A minibinder against a bacterial twin-arginine translocation pathway signal protein

The starting design was a 63-residue minibinder that lay against its target with a short strand and a helix. The target was a bacterial protein annotated as a twin-arginine translocation pathway signal, possibly just one domain of it. All structures and effects on binding described here came from computation, and none was measured.

The target sequence: MGGVSAALISAVKPAVAAVAPVTDRTLHLYHRQTGEFFKQTYFEDGFYRVDALDEVNWLLRDWRADKTKPIDPSLLDILYNIANKTDASKPFEILSGYRTPATNASLREHGVPTASHSYHMVGQAVDITLPGVSLRNMRKAALAIGQGGVGYYPRSGFIHVDTGDVRQWNGR

The starting binder: MANKKKLRVPAHPRDASKELRKLFMEAVVTMLEWRNGGGKATEEDAKKREKKYLKLKKEEAEQ

Predicted structure:
Amino acid sequence: MGGVSAALISAVKPAVAAVAPVTDRTLHLYHRQTGEFFKQTYFEDGFYRVDALDEVNWLLRDWRADKTKPIDPSLLDILYNIANKTDASKPFEILSGYRTPATNASLREHGVPTASHSYHMVGQAVDITLPGVSLRNMRKAALAIGQGGVGYYPRSGFIHVDTGDVRQWNGR
Amino acid sequence: MANKKKLRVPAHPRDASKELRKLFMEAVVTMLEWRNGGGKATEEDAKKREKKYLKLKKEEAEQ
């Protein structure tokens, strides 16, 4: 029973019935290796726009193999919330999105700090930086959002976010 | 072909179950496969996956 669940109060789950209107969500993304941009509203009137998701799938493709994977739209919401919490004024810079198993294995073999079962391999992770926002502040925002894993890689110059279990770690 | 530029998928709640999240992604993927052509999915496939997603979404909202 909620705070008004006494027998006289129908404390059955009184909804948050006066929930604020759903805000359209726009993202600005720049892929560092391909030079490609995304600048669209991807969420509108309570719906994800499939054409925008298709463009994100292309932008976040494995650029080494030129292969796409469906990206979890919840990943975009994480980025949107980080941009808001940090008052970002420039596009995110994407360093890595989807990785094919072959690309991920090759990166590991050449000393890149990535897991063999990475969320990058299932379209659920991205490595990012945000011009004008420190990596420490990006990490703080991502942790406050609390919607997935957050990896801090200050020497490499990025953070990792994913849609997996809430957790954090430090890499290089 | 139907007008594929207006395809969209209603969001699930933040606390959606793992199964609802799975059905959501299947609906999105099937719509994309139909939109992109090449025979991977038909319009009927996309409608079937969307219907399955919306059914579970409604059931979870009623719990």

The binder's Leu7, Val9 and Ala11 made backbone hydrogen bonds to the target's Val50, Tyr48 and Gly46, respectively. Between them, Arg8 and Pro10 rested on the target's Phe47, and farther along, Arg14 reached the target's Gln147. The binder's first helix laid Phe24, Met25, Val29, Met31 and Leu32 over a surface running from the target's Tyr48 and Val50 to Pro70 and Pro73, while Arg35 formed a salt bridge with the target's Asp54. Each candidate was made from, and compared with, the best design so far, which we call the parent sequence.

For the Arg14Glu candidate, predicted binding to the target stayed about the same. The arginine had leaned on the target's Gln147, whereas the glutamate only grazed it. Since even a charge reversal was tolerated, this loop contact probably contributed little. The parent sequence was kept.

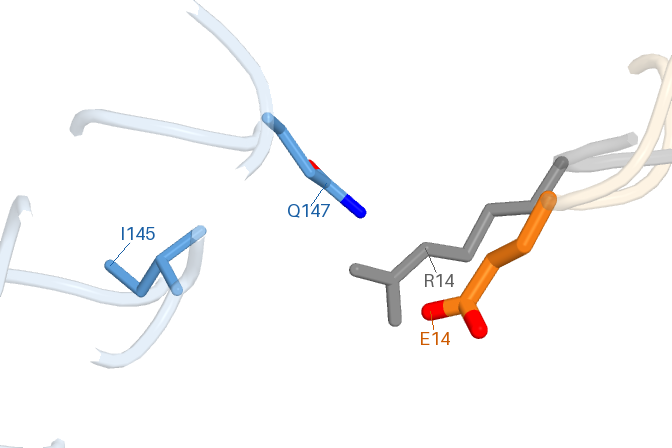
Arg14Glu beside the target's Ile145 and Gln147, with the old side chain in gray, the new one in orange and target residues in blue. Here and below, any dashes link polar atoms that lie close in one sampled model; the text goes by what most predictions agree on, which may be fewer bonds.

Next, Lys5Arg/Arg8Gln/His12Arg/Val28Gly was examined. Predicted binding was greatly diminished, and the candidate was dropped. Arg8 had lain on the target's Phe47, while Lys5, His12 and Val28 had only brushed the target's Asp51, Ser74 and Leu53. The new complex could not be placed reliably. Glutamine may have covered the aromatic ring less well, and glycine tends to destabilize helices, but no single substitution could be blamed.

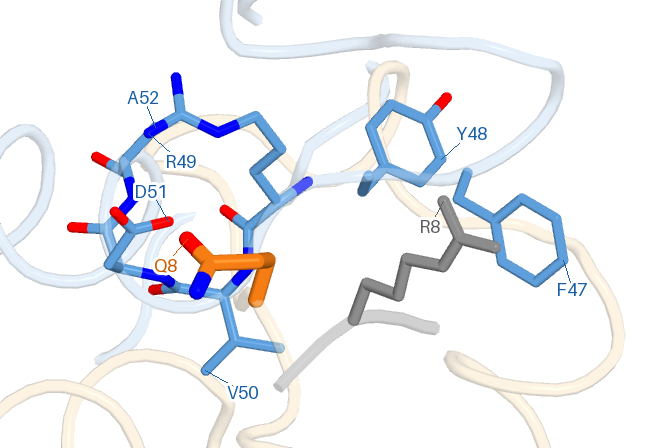
Arg8Gln, laid onto the parent's pose, with the target's Phe47, Tyr48, Arg49 and Val50.

With Lys6Asn, the binder was predicted to bind the target more strongly. Neither residue made a lasting contact with the target, so local contacts did not explain the gain. Elsewhere, the binder's Arg14 acquired a hydrogen bond to the backbone of the target's Ile145, though that need not have been the cause. This candidate became the parent sequence.

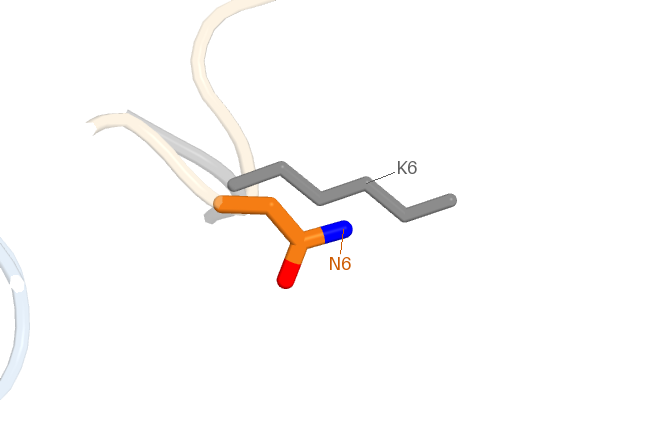
Lys6Asn, with no target residue near enough to be drawn.

Given Ala11Asn, the binder was expected to bind far worse. The alanine had nestled against the target's Phe43 and Tyr48 while its backbone bonded to Gly46. With asparagine, no convincing arrangement emerged. A methyl group suits a tight spot beside aromatic rings, and the larger, polar amide probably could not fit without disturbing the backbone pairing. Alanine stayed.

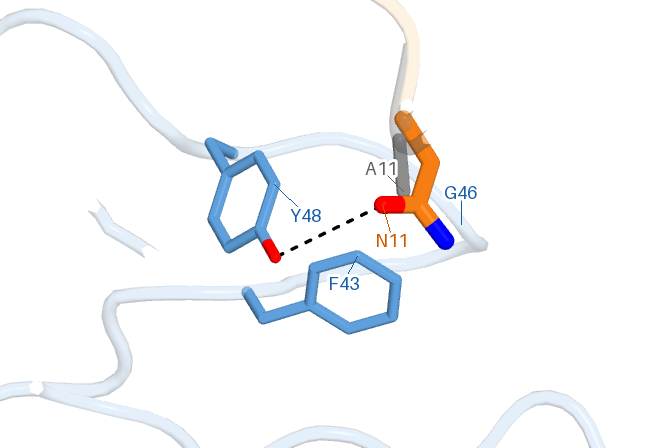
Ala11Asn among the target's Phe43, Gly46 and Tyr48.

For Pro10Phe/Val28Trp/Met31Phe/Leu32Lys, modelled binding deteriorated sharply. In the parent, Pro10 sat on the target's Phe47, Val28 skimmed Leu53, Met31 met Val50, and Leu32 lay across Val50 and Asp54. The candidate had no dependable docking position. Three aromatic rings and a new charge may have overloaded a close-fitting surface, although their effects could not be separated here. None was retained.

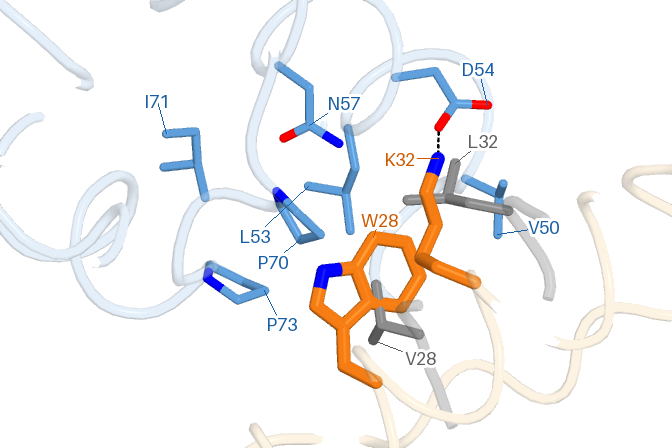
Val28Trp and Leu32Lys facing the target's Val50, Leu53, Asp54 and Pro70.

When Arg35Lys was examined, predicted binding was essentially unaffected. Arginine had lain against the target's Asp51 and Asp54, with a salt bridge to Asp54. Lysine still touched Asp51 and formed salt bridges with both. The binder shifted, and its Arg14 lost the hydrogen bond to the target's Ile145. Either positive side chain seemed to suit this acidic patch, and the parent sequence kept its arginine.

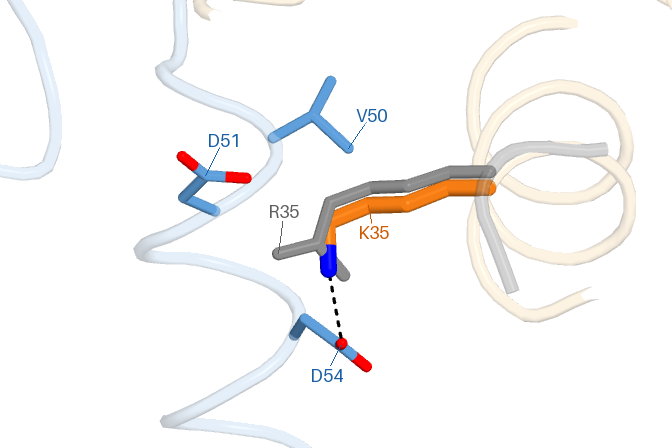
Arg35Lys near the target's Val50, Asp51 and Asp54.

The substitution Val9Ile was predicted to make binding stronger. Valine had engaged the target's Tyr48 through a backbone hydrogen bond. Isoleucine preserved that bond and also pressed against the tyrosine. Both residues are beta-branched and comfortable in a strand, so the extra carbon plausibly filled a little space without upsetting the backbone. Ile9 joined Asn6 in the parent sequence.

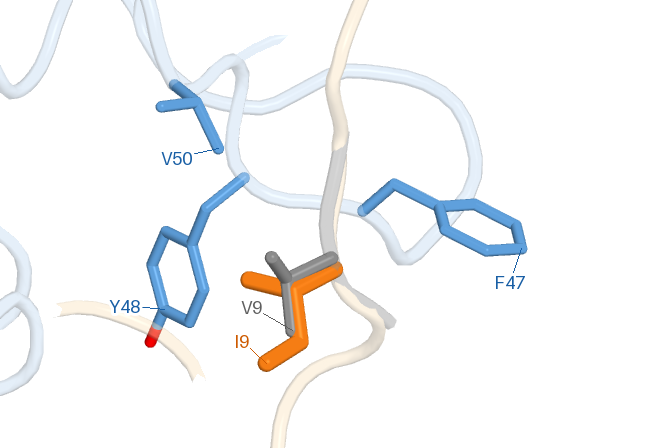
Val9Ile with the target's Phe47, Tyr48 and Val50.

If given Ile9Tyr, the binder would likely bind much worse. Where isoleucine had offered both backbone pairing and side-chain contact with the target's Tyr48, tyrosine left the binder's placement uncertain. Taken together, the three residues tried here suggested room for a little more than valine, but not for a large ring with a polar tip. Isoleucine remained.

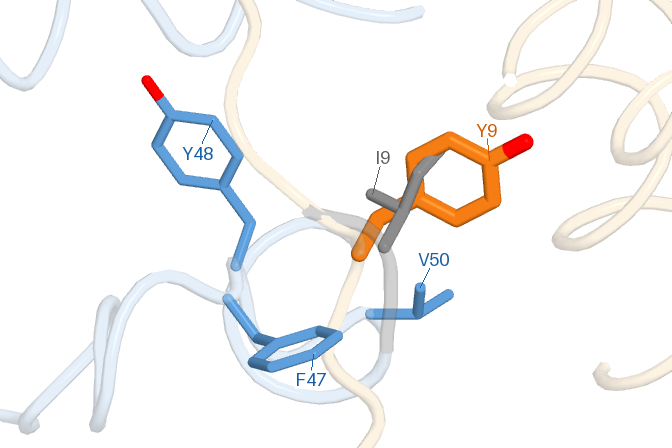
Ile9Tyr, superimposed on the parent's pose, with the target's Phe47, Tyr48 and Val50.

For the binder's Lys51Ala, computed binding persisted more or less unchanged. This position lay in the binder's second helix, and neither lysine nor alanine engaged the target consistently. There was apparently no interaction to lose, and the substitution was not taken up.

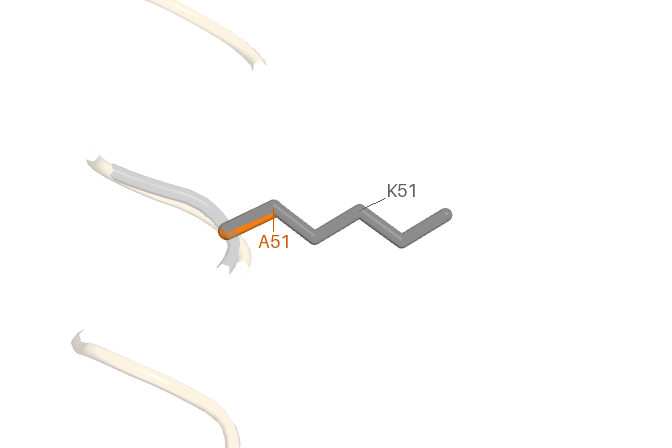
Lys51Ala, with the old binder laid onto the new pose and no target residue close enough to show.

Then Met25Asp was examined, and predicted binding was severely diminished. The methionine, on the first helix, had rested on the target's Asp72 and Pro73. The aspartate candidate yielded no trustworthy complex. It exchanged a long, flexible, nonpolar chain for a short acid, which probably gave up the contact with proline and brought like charges together at Asp72. Methionine was kept.

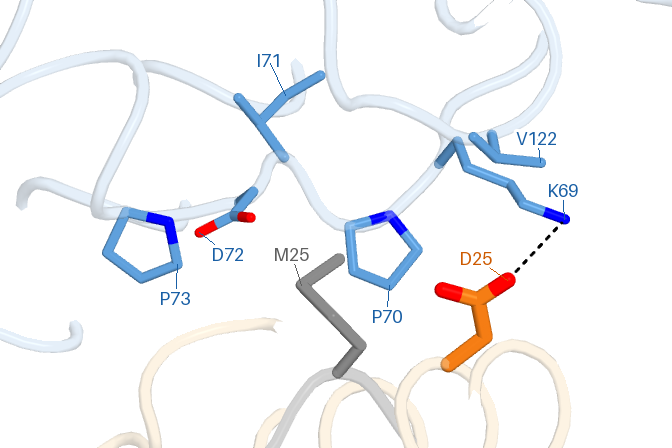
Met25Asp beside the target's Pro70, Ile71, Asp72 and Pro73.

With Arg35Ser, the binder was predicted to bind less strongly. Arginine's contact with the target's Asp51 and its salt bridge to Asp54 both disappeared, and serine made no regular contact in their place. The bond from the binder's Arg14 to the target's Ile145 also went, but lysine at position 35 had lost that too without penalty. The likelier explanation was that this site needed a long, positively charged side chain. The parent sequence stood.

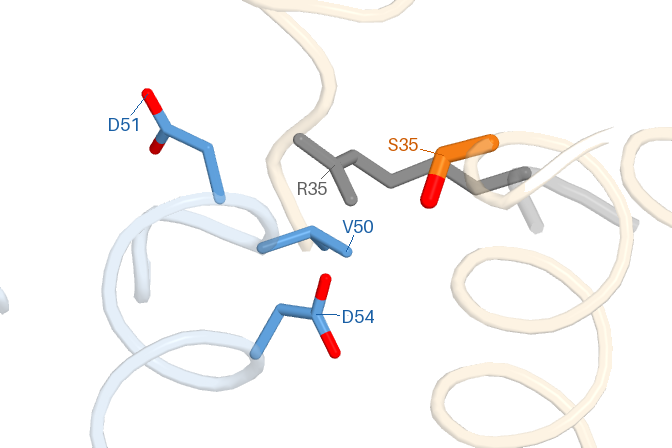
Arg35Ser opposite the target's Val50, Asp51 and Asp54.

Given Phe24Ile, the binder was expected to bind far more poorly. The phenylalanine had spanned the target's Tyr48 and Pro73, and with isoleucine the binder found no well-defined seat. Hydrophobicity alone seemed insufficient, perhaps because a short, branched chain lacked the reach and flat face of the ring. The substitution was discarded.

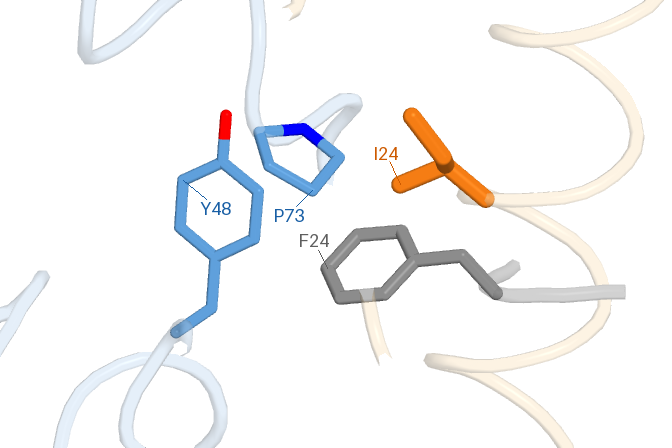
Phe24Ile with the target's Tyr48 and Pro73.

For the binder's Glu50Leu, predicted binding held roughly steady. Both side chains, on the second helix, lacked any persistent contact with the target. As at the neighboring position, removing a charge away from the interface seemed to matter little, and the parent sequence was left as it was.

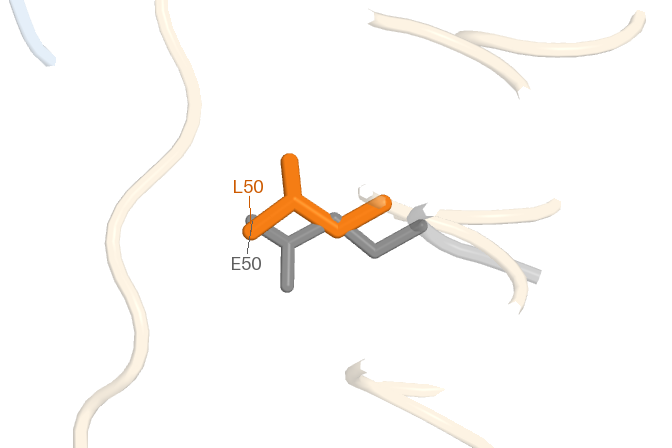
Glu50Leu, with no target residue within drawing distance.

The combination Leu7Trp/Arg8Ile/Pro10Trp/Met25Trp was examined next. Modelled binding fell steeply, and the candidate was set aside. Leu7 had both bonded to and leaned on the target's Val50, Arg8 and Pro10 had covered Phe47, and Met25 had met Asp72 and Pro73. No credible bound structure remained. Three tryptophans may well have crowded the interface, but the fault could not be traced to one position.

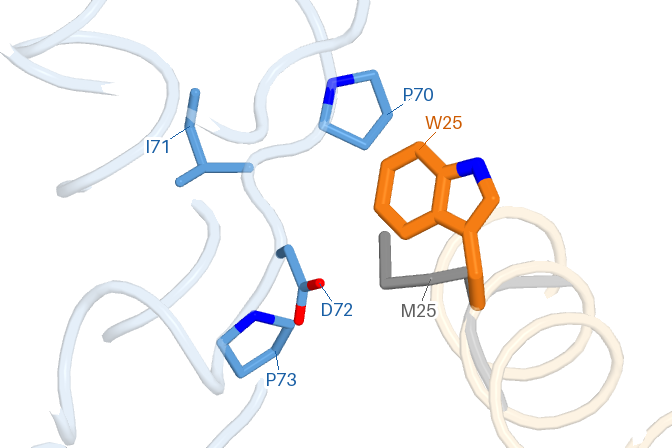
Met25Trp, placed on the parent's pose, with the target's Pro70, Ile71, Asp72 and Pro73.

With Ala2Leu/Asn3Asp/His12Pro/Lys47Ile, the binder was predicted to bind more strongly. Binder positions 2, 3 and 47 had no sustained target contact before or after. His12 had been hydrogen-bonded to the target's Ser74 in this parent, whereas proline just brushed Tyr48, and the binder's Arg14 let go of the target's Ile145 and Gln147. The contacts therefore did not account for the improvement. Proline might have stiffened the loop after the strand, but no substitution was tested alone. All four entered the parent sequence.

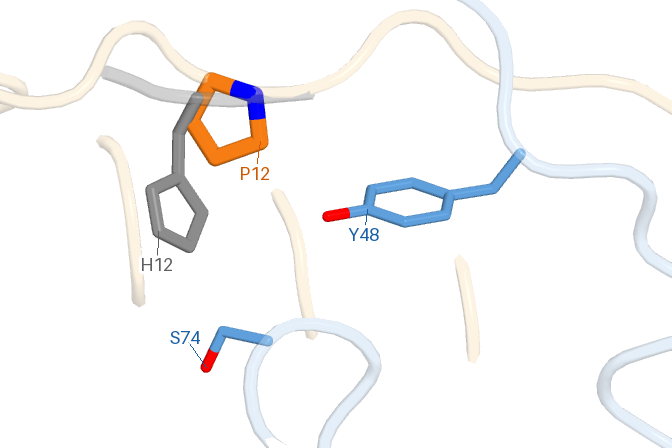
His12Pro near the target's Tyr48 and Ser74.

If given Met31Phe by itself, the binder would likely bind far worse. Phenylalanine touched the target's Val50, as methionine had, but the binder moved. Its Arg35 gained contact with Val50 and a salt bridge to the target's Asp51. Meanwhile, its Leu7 lost both the backbone bond and the side-chain contact with Val50, and its Ile9 lost the backbone bond to the target's Tyr48. The rigid ring appeared to pry the strand away, a loss the new contacts did not repay. This substitution might also have sufficed to spoil the earlier combination containing it. Methionine stayed.

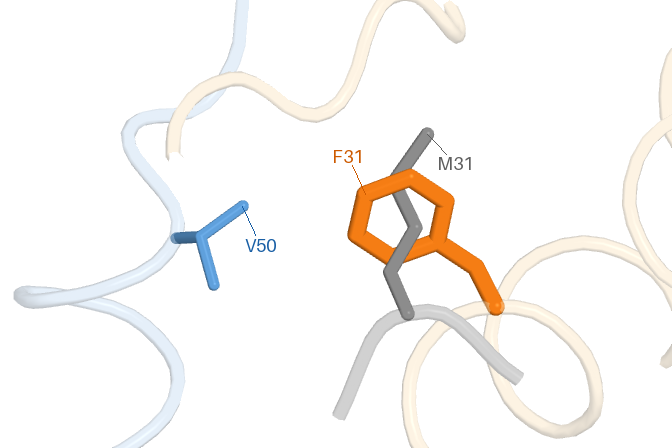
Met31Phe against the target's Val50.

The best design overall thus carried Ala2Leu/Asn3Asp/Lys6Asn/Val9Ile/His12Pro/Lys47Ile. Its interface was modelled with confidence, and its predicted binding was far better than that of the starting design.

The final binder: MLDKKNLRIPAPPRDASKELRKLFMEAVVTMLEWRNGGGKATEEDAIKREKKYLKLKKEEAEQ

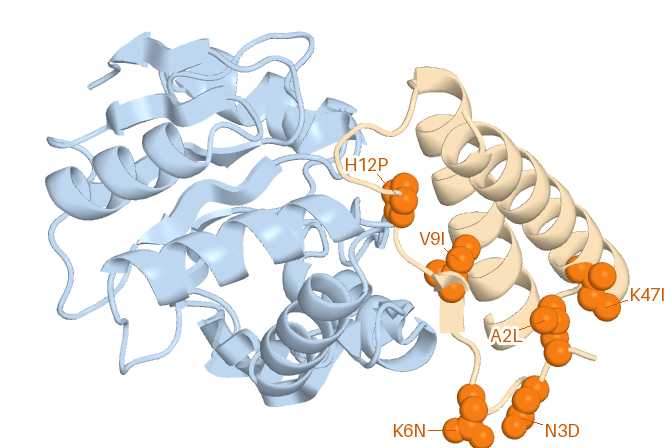
The whole final complex, with the target in pale blue, the binder in pale orange and the side chains that differ from the start as orange spheres.

For this target, the predictions favored a binder whose backbone at positions 7, 9 and 11 paired with the target's Val50, Tyr48 and Gly46. Along that stretch, they preferred isoleucine at 9 and a small alanine at 11. On the helix, they favored an aromatic ring at 24 across the target's Tyr48 and Pro73, flexible nonpolar methionines at 25 and 31, and arginine or lysine at 35 facing the target's Asp51 and Asp54. Leu7, Arg8, Pro10, Val29 and Leu32 completed the binder's interface, though none was varied alone, while positions 14, 50 and 51 tolerated the changes tried. The predictions argued against rings at 9 or 31, a larger polar residue at 11, a branched aliphatic at 24, an acid at 25 and a short neutral residue at 35. Above all, they favored a close fit that left the backbone pairing intact.